Student: What is the starting design, and how does it sit on its target?

Tutor: It is a nanobody against a SnoaL-like domain-containing protein from Actinomycetota. All structures and outcomes here are computed, with each effect judged by comparing modelled interfaces rather than by measurement.

The target sequence is: MTTSEMATVLAWHDALNAGDIDTLLRLSSDDIEIGDAHGAGQGHVALRDWAQSLGATVEAGRIYVNDGVVVVEERITSPAGESRSAASAFRVVHDHVTSVFRHDDLAAALAATELTEADLTG

The starting nanobody is: QVQLVESGGGVVQTGDSLMLSCTVSGHISRNSLLGWFRQTPRKQREFVAAIFSVGGSKIYGNSVKGRFTVSRDNAKNMVYLRMNSLKPEDTAVYFCAVARSAFGRFLSPEGYPYWGQGTQVTVSS

Structure prediction before any mutation:
Amino acid sequence: MTTSEMATVLAWHDALNAGDIDTLLRLSSDDIEIGDAHGAGQGHVALRDWAQSLGATVEAGRIYVNDGVVVVEERITSPAGESRSAASAFRVVHDHVTSVFRHDDLAAALAATELTEADLTG
Amino acid sequence: QVQLVESGGGVVQTGDSLMLSCTVSGHISRNSLLGWFRQTPRKQREFVAAIFSVGGSKIYGNSVKGRFTVSRDNAKNMVYLRMNSLKPEDTAVYFCAVARSAFGRFLSPEGYPYWGQGTQVTVSS
Repeated sequence: MTTSEMATVLAWHDALNAGDIDTLLRLSSDDIEIGDAHGAGQGHVALRDWAQSLGATVEAGRIYVNDGVVVVEERITSPAGESRSAASAFRVVHDHVTSVFRHDDLAAALAATELTEADLTG
Repeated sequence: QVQLVESGGGVVQTGDSLMLSCTVSGHISRNSLLGWFRQTPRKQREFVAAIFSVGGSKIYGNSVKGRFTVSRDNAKNMVYLRMNSLKPEDTAVYFCAVARSAFGRFLSPEGYPYWGQGTQVTVSS
């Protein structure tokens, strides 16, 4: 069963992987906050710059959802073919992503968001 | 109610290190986001760093990445900001702030309902 939050985040990931910046921005609030181990930024300009500099494919794995919070397990594959695991925590409000933070792993993302295995979808 | 008290500010020279501490008292959620902001006169508060209370993920502002380290001691209800390679542009009042980690806003002061009174850091050339 797909929730509104889950559908928004899946579309966001699809847009990111397709390089579809216009769709990515439409799925994101004007004041979206983006963070990872390398830095943080706010707004559509920051999101565009982050997406255009990514250079990697982000495949979604397990997805956890509760009350506007979505955690996505991610496999990030570089152009050279090397992969690493991570997990991103999303806040979704009215079908728009308002924040995203990439944690080092799924356990960290679940801990930060208070999501548990009971929140696993699918 | 939650109270935050910063300490450790002072006057230092360019290139020096300094460690700020924030004592958190009162009841806070186990899943708190503990942040540091700074402010110069006539400017808005600038995000410096934050740490998730559970999981331990850290966020750094671009201007301090690689030089500053945020950490915490849950047993003492303390959060720390270690500032290395200080520059004159780091001169500011530094504020400790707390929010629930699931709030979704981590870079903006409006995402943090609880604030300390601040501690002055002055970096001389």

Numbering runs sequentially along each chain, without an antibody scheme. The binder's CDR3 lies along the target strand around E33, its CDR2 covers target F101 and H103, and its CDR1 reaches target E114. Each step modifies the parent sequence, meaning the best design so far.

Student: The first step changes S to V at position 57, A to R at position 102 and L to Y at position 107. Does that affect binding at all?

Tutor: Yes, it is predicted to weaken it. Binder V57 cannot keep serine's hydrogen bond to target H103 and shifts from F101 toward H38 and G39. Binder R102 reaches target F101, while Y107 trades target A40 and G41 for Q42. These rearrangements may fit less well, so the parent stays.

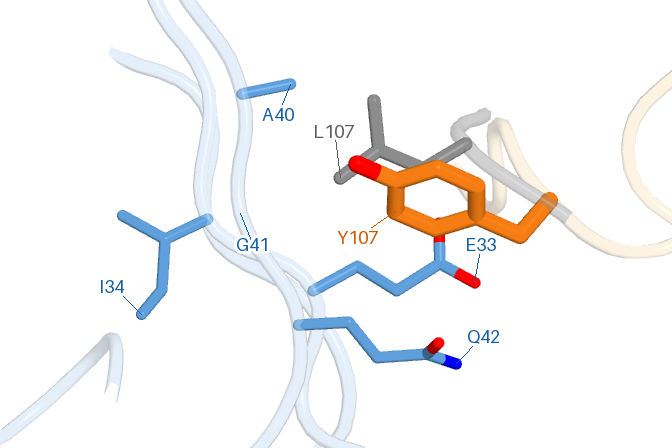
L to Y at position 107 near target E33, A40 and Q42, with the old side chain gray, the new one orange and target residues blue. Each close-up shows one of several predicted models, with close polar atoms joined by dashes; the discussion ignores those that don't recur across predictions.

Student: Are N to D at position 31, F to V at position 52 and L to Y at position 107 harmful or helpful to the complex?

Tutor: Very harmful in the prediction, which finds no reliable placement for the binder. Plausibly, binder D31 repels target E114, asparagine's former hydrogen-bond partner, and V52 is too small to replace a ring against target F101, H103 and A112.

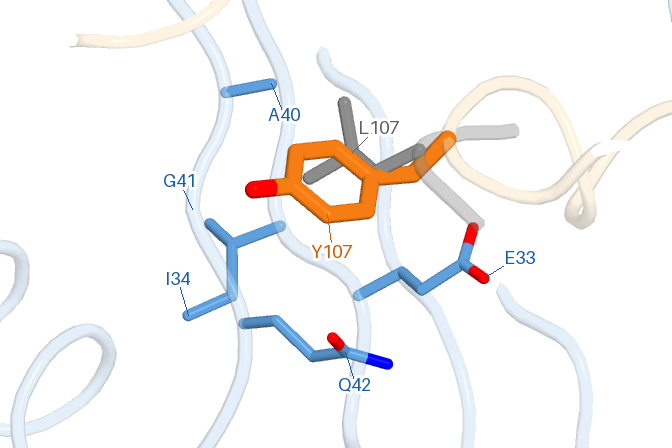
L to Y at position 107, with target E33, A40, G41 and Q42.

Student: Do F to N at position 106 and L to Y at position 107 improve on the parent sequence?

Tutor: No, they are a large predicted setback, again without a dependable pose. Binder F106 rests against target E33, I34, G35 and F101, a largely nonpolar contact that asparagine probably cannot supply. Every variant with binder Y107 has fared worse, though always alongside other substitutions.

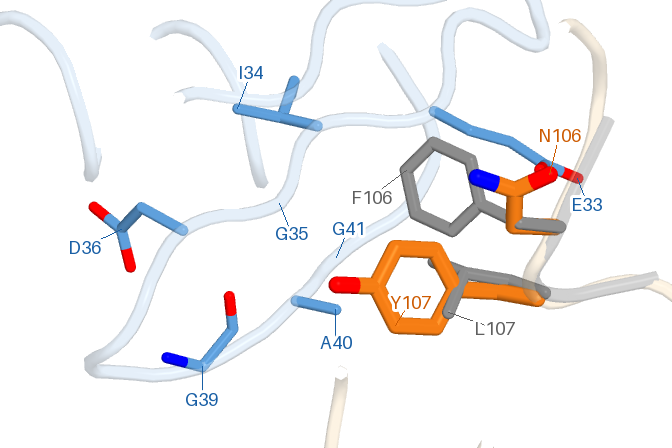
F to N at position 106 and L to Y at position 107, overlaid on the earlier pose near target E33, I34 and G35.

Student: With G to T at position 55, R to T at position 105 and F to H at position 106, is the binder stronger or weaker?

Tutor: Much weaker, by prediction, and its placement is uncertain. Binder G55 only grazed the target helix, but R105 formed salt bridges with target D31 and E33. Losing that charge while making the neighbouring ring more polar likely undermines CDR3's hold.

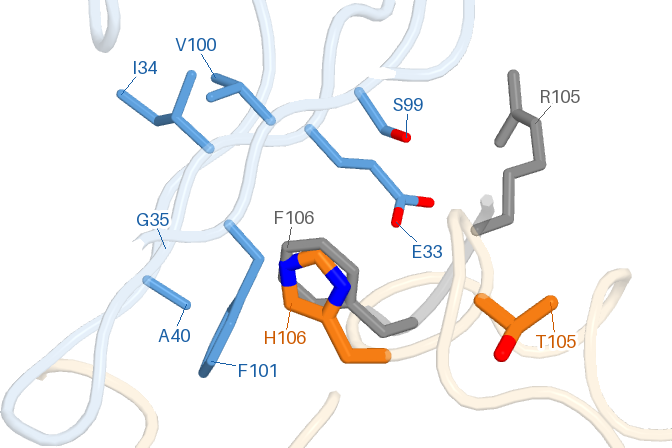
F to H at position 106 and R to T at position 105, near target E33, I34 and F101.

Student: Do R to K at position 100, F to A at position 103 and R to K at position 105 do anything to binding?

Tutor: Yes, they strengthen predicted binding, and this becomes the parent. Binder F103 only skimmed target R91, whereas A103 nestles against V69 and T113 and hydrogen-bonds to R91 through its own backbone. Binder A102 gains a backbone bond with target A112, so a smaller side chain may let the loop settle closer. Binder K100 brushes target E114, and K105 keeps the D31 salt bridge but loses the one to E33.

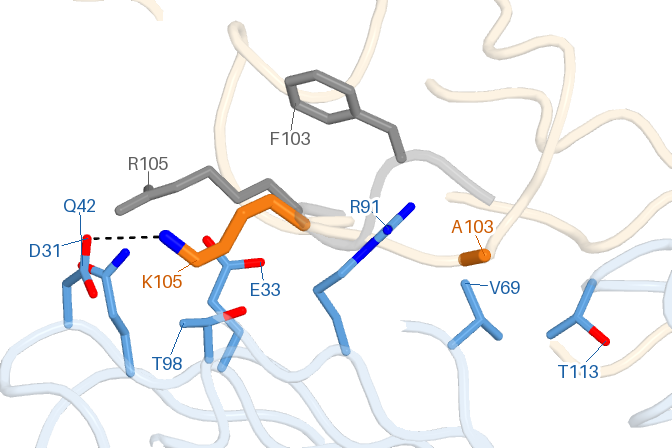
R to K at position 105 and F to A at position 103, with target D31, E33, V69, R91 and T113.

Student: Do A to V at position 103 and S to V at position 108 help or harm?

Tutor: They harm the modelled complex. Binder V103 loses alanine's contacts, suggesting little room for branching. Binder V108 lacks the hydroxyl with which serine hydrogen-bonded to target E33 and Q42.

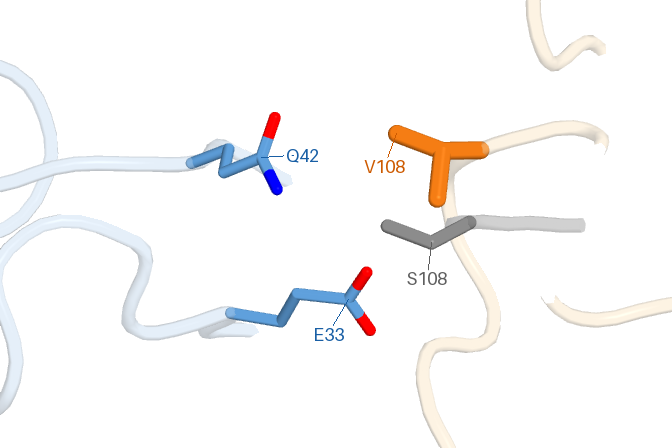
S to V at position 108, beside target E33 and Q42.

Student: Are G to Q at position 55, S to N at position 57 and A to P at position 103 an improvement?

Tutor: No, a predicted step backward. Binder Q55 gains contact with target D104 and A108, but N57 loosens from target F101. Binder P103 still meets target V69 and T113 yet loses the backbone bond to R91, perhaps because proline is rigid and lacks an amide hydrogen.

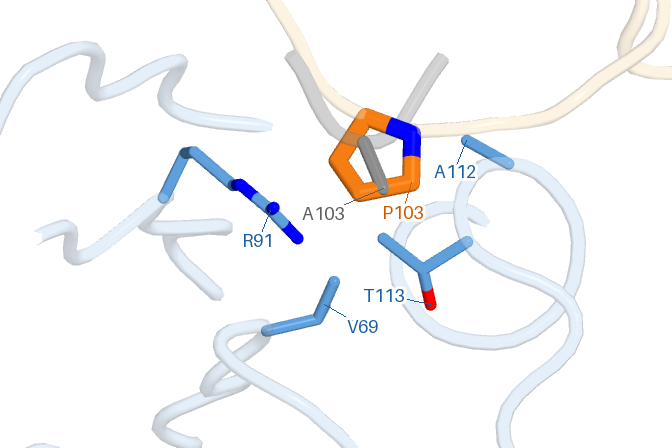
A to P at position 103, with target V69, R91 and T113.

Student: Would S to T at position 57 and K to R at position 105 give a stronger or weaker binder?

Tutor: Stronger, in the prediction, and both are kept. Binder T57 retains target F101 and, with its extra methyl, also reaches A37. The restored binder R105 bridges both target D31 and E33 and hydrogen-bonds to D31's backbone. Arginine's broad charged group seems to suit this acidic pair.

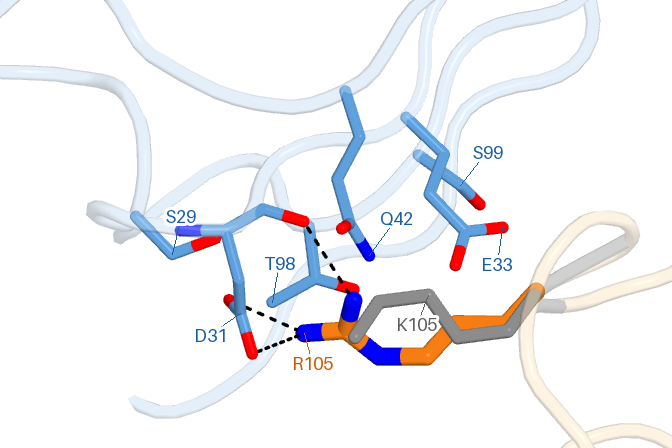
K to R at position 105, near target D31, E33 and T98.

Student: Do F to Y at position 52 and S to G at position 101 change binding?

Tutor: Yes, predicted binding weakens. Binder Y52 keeps target F101 and H103 and adds A112. However, binder G101 largely lets go of target E114, and neighbouring A102 loses its backbone bond with target A112. Glycine may leave the loop too flexible.

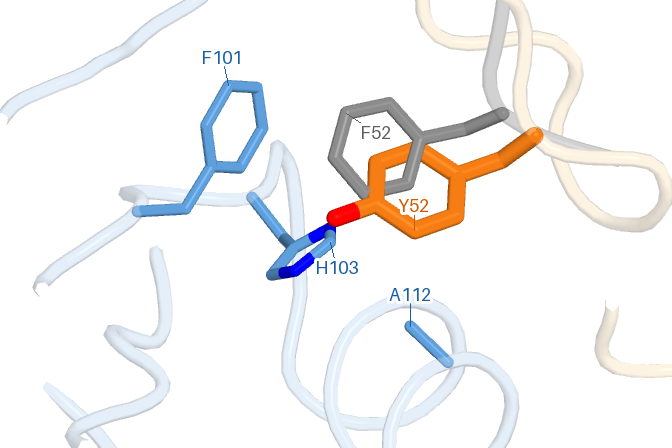
F to Y at position 52, with target F101, H103 and A112.

Student: Are S to D at position 29 and G to L at position 104 harmful or helpful?

Tutor: Harmful, as modelled. Binder D29 loses serine's light contact with target E114, possibly through repulsion. Binder L104 keeps the backbone bond to target S99 and adds V69 and R91, but CDR1 and CDR2 lose contact with target A111, A108 and A37. The added bulk may shift the binder.

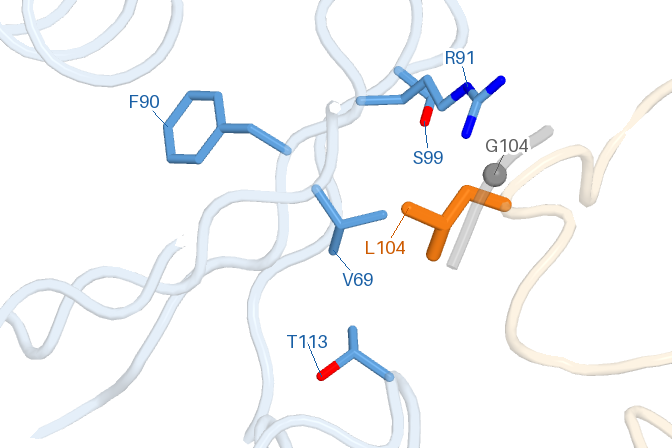
G to L at position 104, with target V69, R91 and S99.

Student: Do F to R at position 52 and K to T at position 58 improve on the parent?

Tutor: No, predicted binding falls sharply. Binder R52 meets target A112 but abandons F101 and H103, which probably prefer an aromatic partner. Binder position 58 only skims the target around A37, before and after.

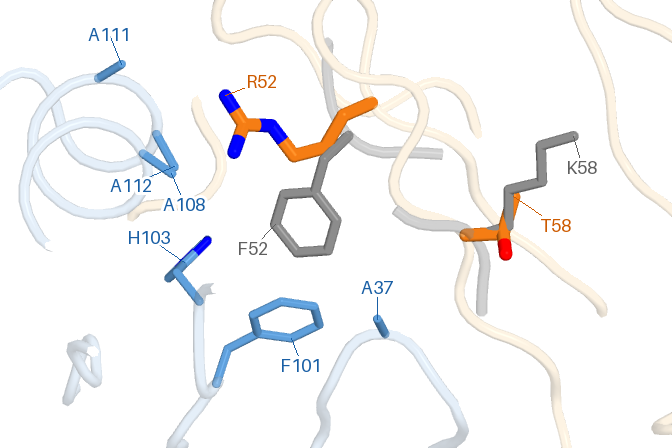
F to R at position 52 and K to T at position 58, with target A37, F101, H103 and A112.

Student: With K to T at position 58 and G to W at position 104, is binding stronger or weaker?

Tutor: Far weaker, the prediction says. Binder W104 leans on target R91 but loses the backbone bond to S99, suggesting crowding. Binder T58 remains peripheral, though it appears in both of these large drops and cannot be cleared.

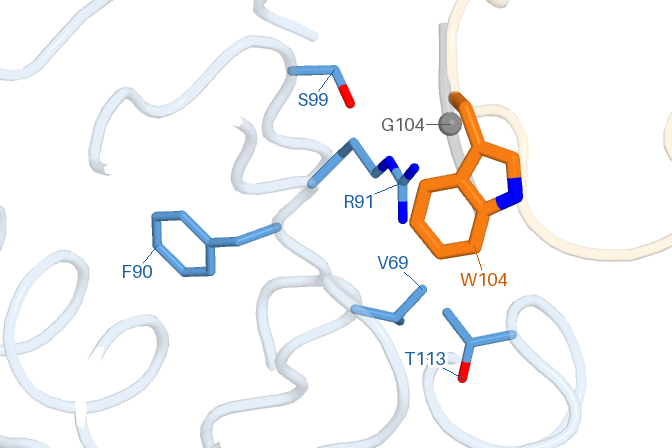
G to W at position 104, with target V69, R91 and S99.

Student: Do G to D at position 55 and P to D at position 113 do anything?

Tutor: Yes, they strengthen predicted binding and carry forward. The contacts do not explain why. Neither original residue steadily touched the target, binder D113 still does not, and binder D55 sits near the like-charged target D104.

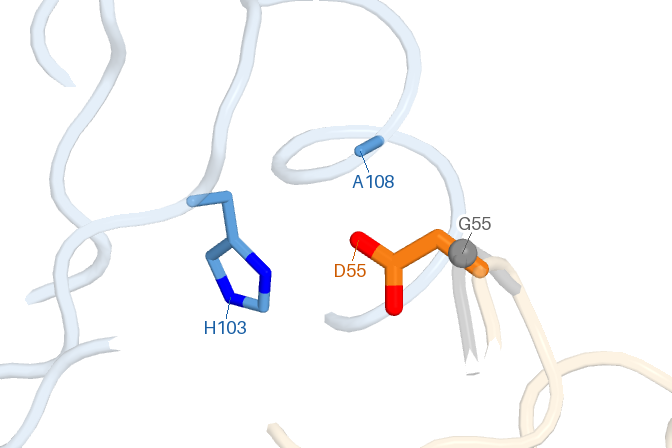
G to D at position 55, with target H103 and A108.

Student: Do G to D at position 56 and S to T at position 101 harm or help?

Tutor: They help the modelled complex and join the parent. Binder position 56 has no lasting target contact either way, and T101 rests against target E114 as serine did. Threonine might steady the loop, but the contacts reveal no clear cause.

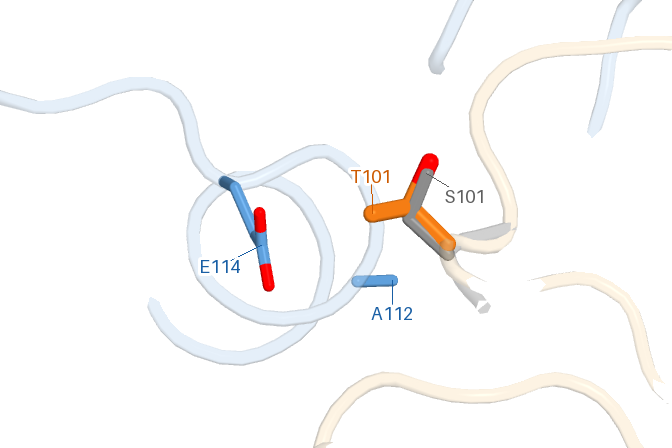
S to T at position 101, with target A112 and E114.

Student: Are G to V at position 104 and F to Y at position 106 an improvement?

Tutor: No, a large predicted step backward. Binder V104 loses the backbone bond to target S99. Binder Y106 gains hydrogen bonds to the target backbone at E33, G35 and V100 but gives up packing against I34 and G35, and CDR1 loses its bonds to target A111 and E114. Extra hydrogen bonds apparently cannot offset a disturbed fit.

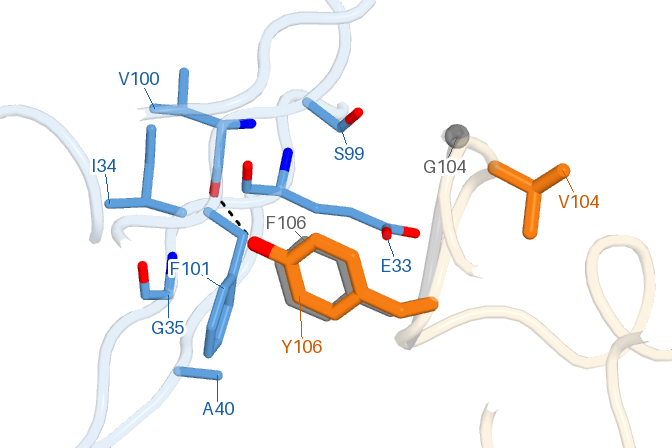
F to Y at position 106 and G to V at position 104, with target E33, G35, S99 and V100.

Student: Which design is best overall?

Tutor: The one from step fourteen, predicted to bind far better than the start, with a confidently modelled interface. Its new residues are D55, D56, T57, K100, T101, A103 and D113.

Its sequence is: QVQLVESGGGVVQTGDSLMLSCTVSGHISRNSLLGWFRQTPRKQREFVAAIFSVDDTKIYGNSVKGRFTVSRDNAKNMVYLRMNSLKPEDTAVYFCAVAKTAAGRFLSPEGYDYWGQGTQVTVSS

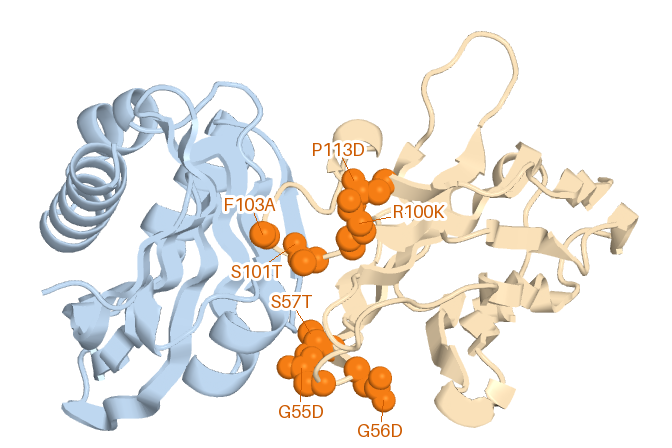
The final complex, with the target pale blue, the binder pale orange and side chains that differ from the start as orange spheres.

Student: So what does this target want from a binder?

Tutor: Substitutions always came in groups, so individual preferences are inferences. The predictions favor a CDR3 whose backbone hydrogen-bonds to target E33, S99 and A112. Within it, they favor small A103 against target V69 and T113, glycine at 104, R105 for the acidic D31 and E33, nonpolar F106 and L107 along the strand, and the hydroxyl of S108 for E33 and Q42.

Elsewhere, they favor binder F52, T57 and I59 around target F101, and neutral polar residues at binder positions 29, 31 and 101 near target A111 and E114. They disfavor bulk at binder positions 103 and 104, acids facing target E114, and replacing either binder phenylalanine at 52 or 106.